Nanobody design against S23 ribosomal protein

Target, S23 ribosomal protein from candidate-phyla bacteria (possibly one domain of it): MAEDFKKLKIWQNAHELMLRVYELTNTFPKEETFNLTSQIRRAATSVSANIAEAQGRYHDAETIHFIYNARGSAEEVRSHLTACIDLDYISKKDFDKLEEEYIGLIKGMNSFIRSIKHKALN

Starting nanobody, numbered sequentially: QVQLQESGGGTVQPGGSLKLSCSAAPEVIEDVSVLGWFRQAPGQEREFVAGIGWSSGATYYADSVKGRFTISRDNAMNAVYLQMNSVKAEDTAVYYCAAGQNRSLIREASGKDYWGQGTQVTVSS

Backbone model:
Amino acid sequence: MAEDFKKLKIWQNAHELMLRVYELTNTFPKEETFNLTSQIRRAATSVSANIAEAQGRYHDAETIHFIYNARGSAEEVRSHLTACIDLDYISKKDFDKLEEEYIGLIKGMNSFIRSIKHKALN
Amino acid sequence: QVQLQESGGGTVQPGGSLKLSCSAAPEVIEDVSVLGWFRQAPGQEREFVAGIGWSSGATYYADSVKGRFTISRDNAMNAVYLQMNSVKAEDTAVYYCAAGQNRSLIREASGKDYWGQGTQVTVSS
Repeated sequence: MAEDFKKLKIWQNAHELMLRVYELTNTFPKEETFNLTSQIRRAATSVSANIAEAQGRYHDAETIHFIYNARGSAEEVRSHLTACIDLDYISKKDFDKLEEEYIGLIKGMNSFIRSIKHKALN
Repeated sequence: QVQLQESGGGTVQPGGSLKLSCSAAPEVIEDVSVLGWFRQAPGQEREFVAGIGWSSGATYYADSVKGRFTISRDNAMNAVYLQMNSVKAEDTAVYYCAAGQNRSLIREASGKDYWGQGTQVTVSS
């Protein structure tokens, strides 16, 4: 039986952070609807989607590939968050909180990759 | 504990100048992205005057004050200023410092907007 991606902590955290990005960006100026708003939401959604896709893969190399993609999307969110604070779209409090949580998520994905590589050696 | 404190209000002659100041508590600065000024004349609705992005320093003005008023900030002092030049009788109002989360200063209903107590500006000859 394939493991349910919904049970992975990295997926749960990515999903919760994506929902918070959607809520945060509801207040952005309308001119950003098809620019910054859509780009950060797409990147945030891609994090959890790639983690879910990794769980659907048979080979460890494919699994790791999709976690690398998720990590790249998480870094893209961090780049967009930096633009958001520099454009005065979000407060320092909201930026610091989301920045710290996305860094934690990236560390969690790195740990997940290491655990797969260690199993492959055994 | 005072979150936003206005000062500098008073009486000024038409064509004269006045500078308003707003001091923000550090916890307000951490919680907002934009600060600015609104005003309310007797019998009128409160209206936007000017705003400034805290991080970028970008400025925004109501059409009625463009070219006459200048908003600025001092990040080190957690302060925002409104330089009022070429004042007119219609500038007579209570001026409120306000702070919120985005470029469109948020109306009071958001629950995250901060408002000062107001300072009176009276333009009279």

All structures and all gains or losses in binding are computational predictions, and none has been checked by experiment.

Trial 1. With S55->N and R103->K, the nanobody outperforms the starting design in silico. In CDR2, S55 hydrogen bonds to target D88 only through its backbone. N55 keeps that bond, while its longer amide side chain adds bonds to target D88 and the I85 backbone and rests against D86. In CDR3, K103 settles against target T27, whereas R103 only grazes the target. Either swap may contribute, and both enter the running best.

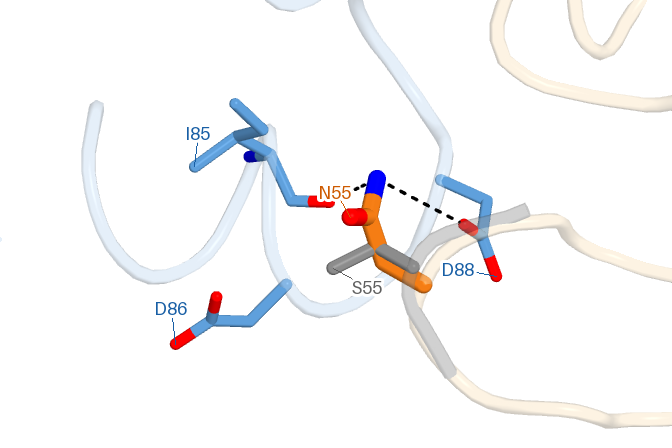
Binder S55->N beside target I85, D86 and D88, with the old side chain gray, the new one orange and target residues blue. Each close-up shows one of several predicted models, with close polar atoms joined by dashes; only those that persist from model to model count as bonds in the text.

Trial 2. The swaps V32->T, S33->Y and N55->K rank far worse than the running best. No reliable complex is modelled, so only the old contacts offer clues. Binder S33 sits against target D88 and bonds to its backbone, where a tyrosine ring may not fit. Lysine cannot reproduce the amide of N55, and V32 has little contact to lose.

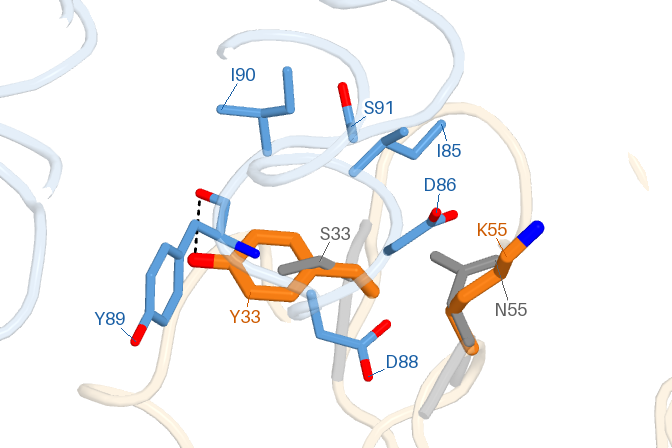
Binder S33->Y and N55->K with target I85, D86 and D88 through S91.

Trial 3. Predicted affinity is far lower after V34->Y, G53->K and N102->R, and the nanobody has no dependable placement. All three original residues only brush target D88 or its surroundings. Positive charges near an aspartate might seem attractive, but three larger side chains could crowd this loop.

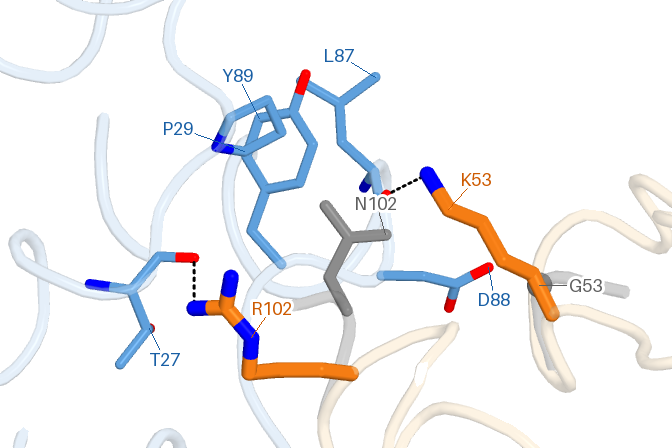
Binder N102->R and G53->K near target T27, P29 and D88.

Trial 4. Combining D31->Y, G53->A and S56->H is far inferior by the score. The new contacts cannot be read with confidence. In the running best, binder S56 bonds to target D88 through both its backbone and its hydroxyl, while D31 and G53 make only faint contact. Losing that hydroxyl is a plausible cost, though it is not tested alone.

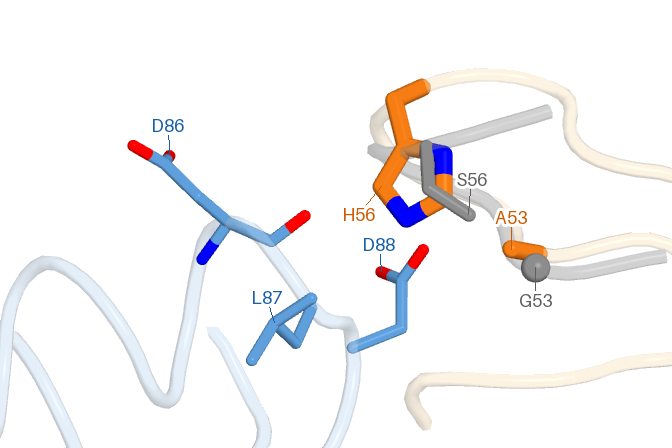
Binder S56->H and G53->A beside target D86, L87 and D88.

Trial 5. The pair S33->T and N102->I is predicted to bind more weakly. Binder T33 lacks the serine's bond to the target D88 backbone, but its contact spreads to target I90 and S91. Binder I102 lies against target D88, which N102 hardly reaches. This exchange of a hydrogen bond for packing does not clearly explain the drop, and the trial 1 design stays.

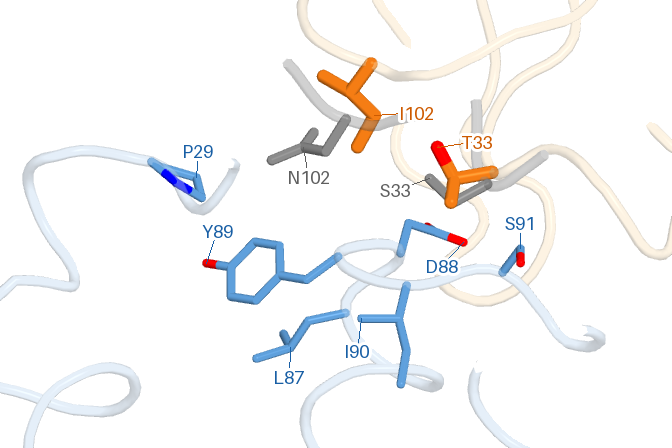
Binder S33->T and N102->I with target P29 and L87 through S91.

Trial 6. Together, S33->R, N55->S and N102->A underperform by a wide margin in silico, yielding no credible bound arrangement. Returning binder position 55 to serine presumably gives up the amide's bonds to target I85 and D88. Arginine may also be too long for the place S33 occupies against the target loop.

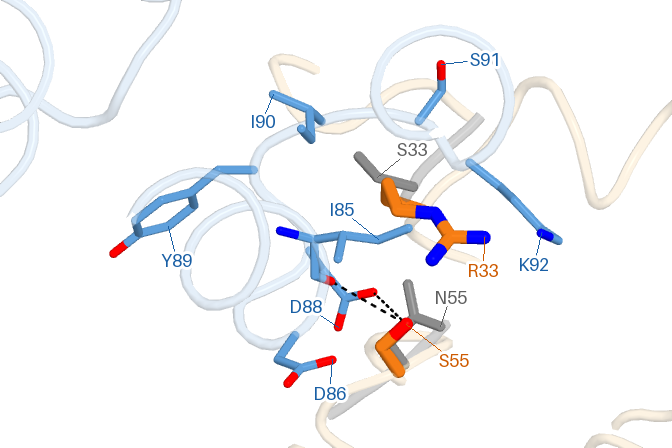
Binder S33->R and N55->S near target I85, D86 and D88.

Trial 7. A variant carrying E30->R and N55->D ranks far worse, and its position on the target is uncertain. Binder E30 pairs backbone to backbone with target K92 and K93. Arginine could form the same bonds, but brings positive charge toward two lysines. Likewise, binder D55 would put an acid beside target D86 and D88. Repulsion at either site is a reasonable inference.

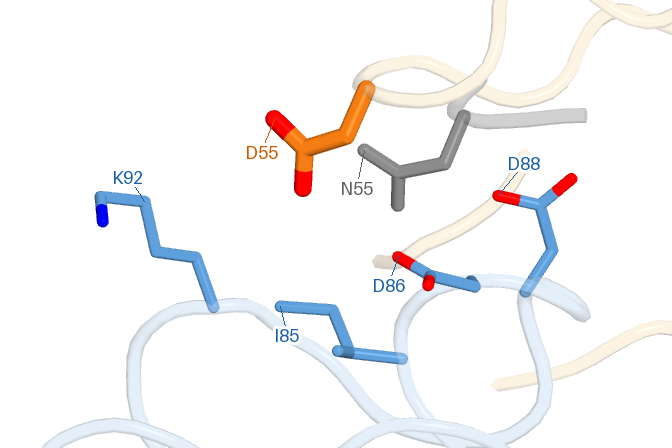
Binder N55->D with target I85, D86, D88 and K92.

Trial 8. Making S33->N, G53->A and N102->Y gives much lower predicted affinity. Each swap adds bulk near target D88, and the first removes the hydroxyl that bonds to its backbone. Crowding is possible, but there is no trustworthy model of the complex to show it.

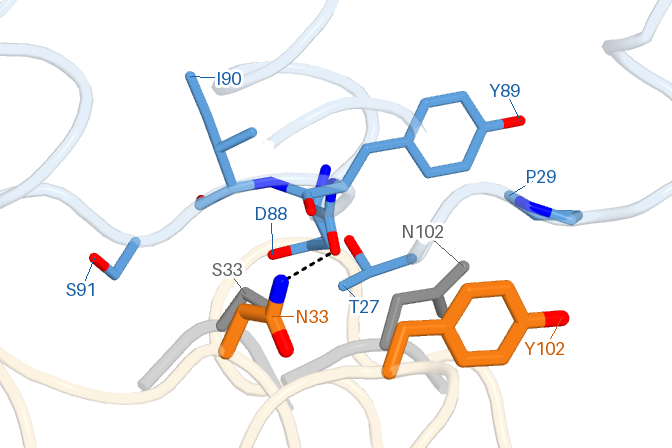
Binder S33->N and N102->Y near target T27, P29 and D88 through S91.

Trial 9. With D31->Y, S33->R and N55->K, the design is predicted to bind far more weakly, again without a reliable placement. The swaps remove the binder S33 and N55 side chains, both of which hydrogen bond to target D88. Each swap has already appeared in a losing combination, so their separate effects remain unknown.

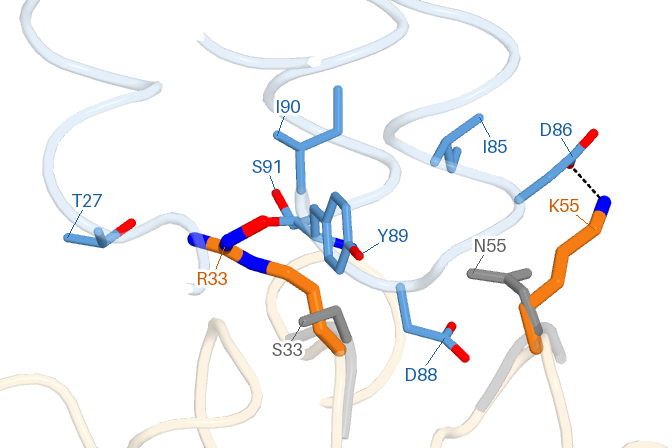
Binder S33->R and N55->K with target T27, I85, D86 and D88.

Trial 10. The set E30->D, S33->T and S110->G is superior by the score and becomes the running best. Binder D30 preserves the backbone pairing with target K92 and K93. T33 this time keeps the bond to the target D88 backbone while also meeting I90 and S91, as suits a side chain with both a hydroxyl and a methyl. Binder position 110 has no lasting contact before or after. The unchanged K103 gains a bond to the target L87 backbone, so part of the benefit may be indirect.

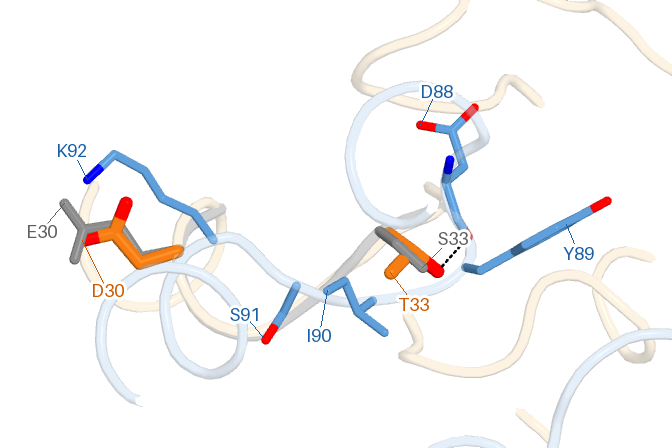
Binder S33->T and E30->D along target D88 through K92.

Trial 11. Introducing G53->E, N102->Y and K103->Q ranks far worse and leaves the binding geometry unresolved. In the running best, binder K103 bonds to the target L87 backbone and lies along D88 and Y89. Removing its positive charge while adding a glutamate near target D88 probably makes a poorer match for this acidic patch, though the tyrosine may matter too.

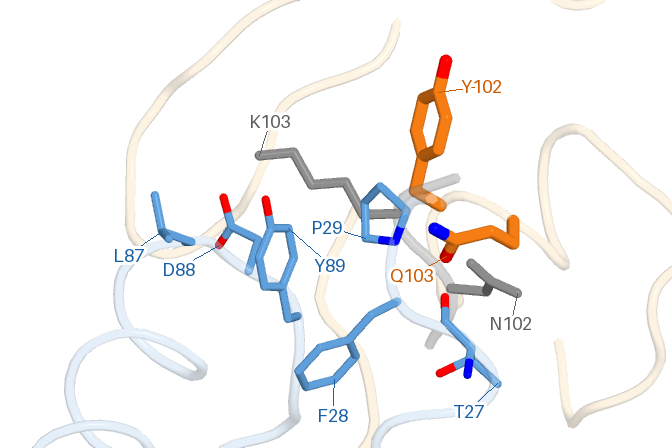
Binder K103->Q and N102->Y, overlaid on the earlier design's pose, near target T27, L87, D88 and Y89.

Trial 12. The combination D30->E, Q101->Y and N102->G heavily underperforms in silico. Binder E30 keeps the backbone pairing with target K93 but trades K92 for S91. Binder Y101 gains a hydrogen bond to target D94, while G102 makes no persistent contact. Meanwhile, K103 loses its hold on target L87, D88 and Y89, suggesting a CDR3 rearrangement that costs more than the new bond supplies.

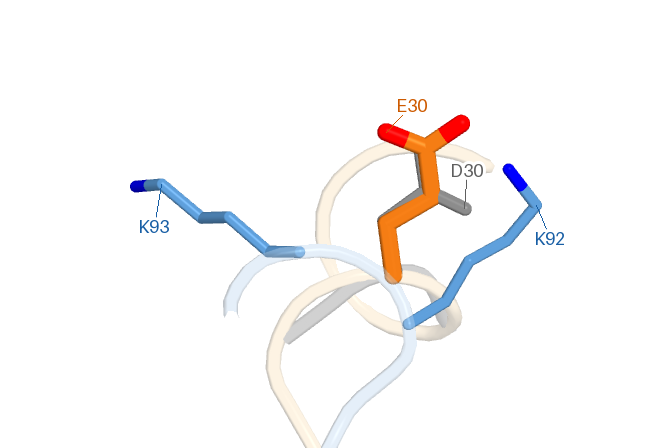
Binder D30->E beside target K92 and K93.

Trial 13. After N55->R, N102->I and K112->M, the nanobody is predicted to bind more tightly, and all three swaps carry forward. Binder R55 gives up the amide's hydrogen bonds for a salt bridge with target D86, retaining its packing against I85 and D86 and its backbone bond to D88. Binder I102 now rests on target T27, rather than on D88 as in trial 5. Position 112 stays out of steady contact. Charge pairing and added packing are both plausible contributors.

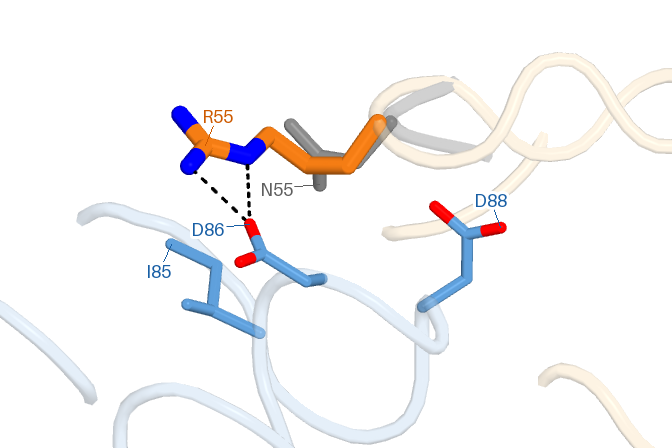
Binder N55->R beside target I85, D86 and D88.

Trial 14. Swapping D30->K, I102->M and S104->P leaves predicted affinity much lower. Binder K30 still pairs with the target K93 backbone but loses K92, perhaps because like charges repel. Neither M102 nor P104 maintains contact with target T27, and proline may also restrict the shape of CDR3. With contacts lost from two binder loops, no single swap can be blamed.

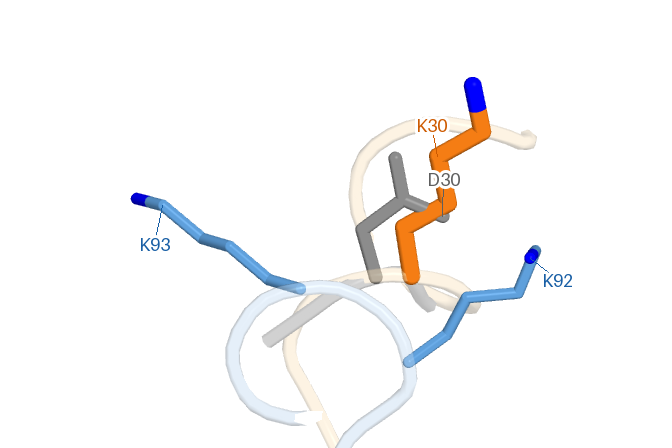
Binder D30->K beside target K92 and K93.

Trial 15. The swaps T33->V, R55->N and K103->R rank about level with the running best, which is retained. Binder V33 meets target D88, I90 and S91 just as T33 does. T33 no longer has its hydrogen bond in the running best, so shape may be what matters here. Binder N55 exchanges the salt bridge for its earlier hydrogen bonds, and R103 keeps the lysine's contacts while adding a bond to target Y89. The effects may be small or may cancel.

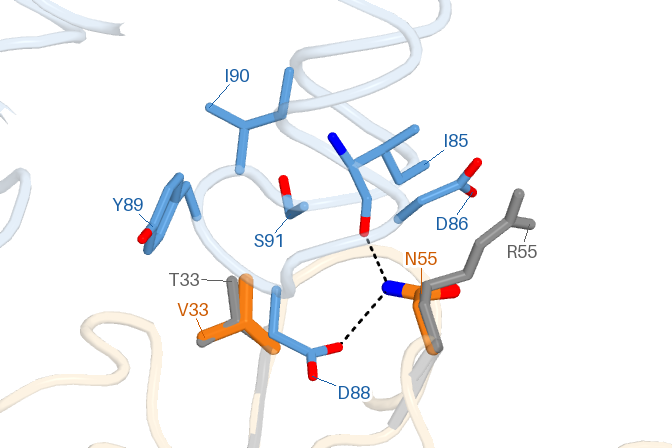
Binder R55->N and T33->V with target I85, D86 and D88 through S91.

Trial 16. A design with D30->E, W54->R and R55->W is inferior by the score. The backbone bonds at all three binder positions survive. W55 leans on target I85 and K92 but cannot form the salt bridge with D86, and binder T33 loses touch with target S91. Aromatic packing seems a poor substitute for polar bonding at position 55, although the other swaps may share the cost.

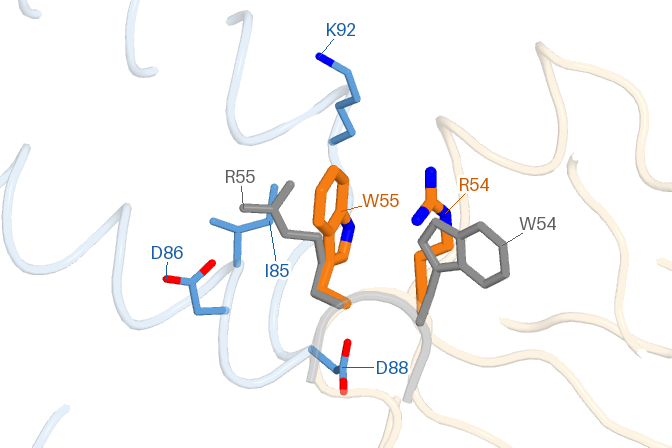
Binder R55->W and W54->R near target I85, D86, D88 and K92.

The overall best is the trial 13 design, which ranks far better than the start. It carries E30->D, S33->T, S55->R, N102->I, R103->K, S110->G and K112->M, and its interface is predicted with confidence.

Final nanobody: QVQLQESGGGTVQPGGSLKLSCSAAPEVIDDVTVLGWFRQAPGQEREFVAGIGWRSGATYYADSVKGRFTISRDNAMNAVYLQMNSVKAEDTAVYYCAAGQIKSLIREAGGMDYWGQGTQVTVSS

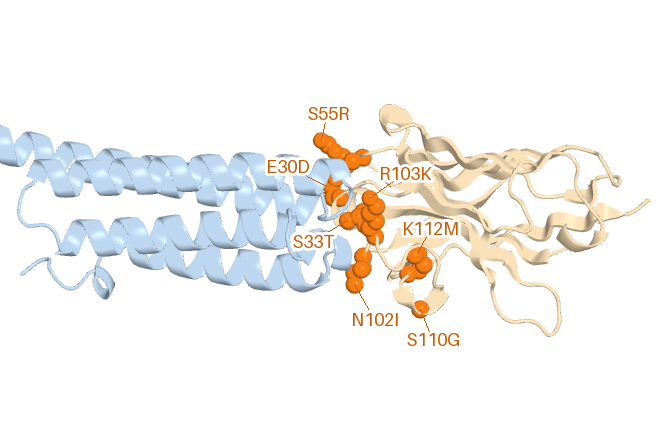
The whole final complex, with the target pale blue, the binder pale orange and side chains that differ from the start as orange spheres.

The predictions favor a binder that surrounds the target's D88 to S91 loop and reaches the helix ends on either side. In CDR2, the backbones of positions 54 to 56 and the S56 hydroxyl hold target D88. Binder position 55 does best with arginine, which pairs with target D86, or a hydrogen-bonding asparagine. In CDR1, the preference is for an acidic residue at 30, its backbone paired with target K92 and K93, and a compact threonine or valine at 33. In CDR3, isoleucine at 102 can cover target T27, and lysine or arginine at 103 suits target L87 to Y89.

The predictions disfavor combinations that enlarge binder position 33 beyond threonine or valine, replace G53 or S56, put positive charge at 30, place aspartate, lysine or tryptophan at 55, or disturb the contacts of 102 and 103. Every trial changes several residues, so these preferences are inferred from combinations.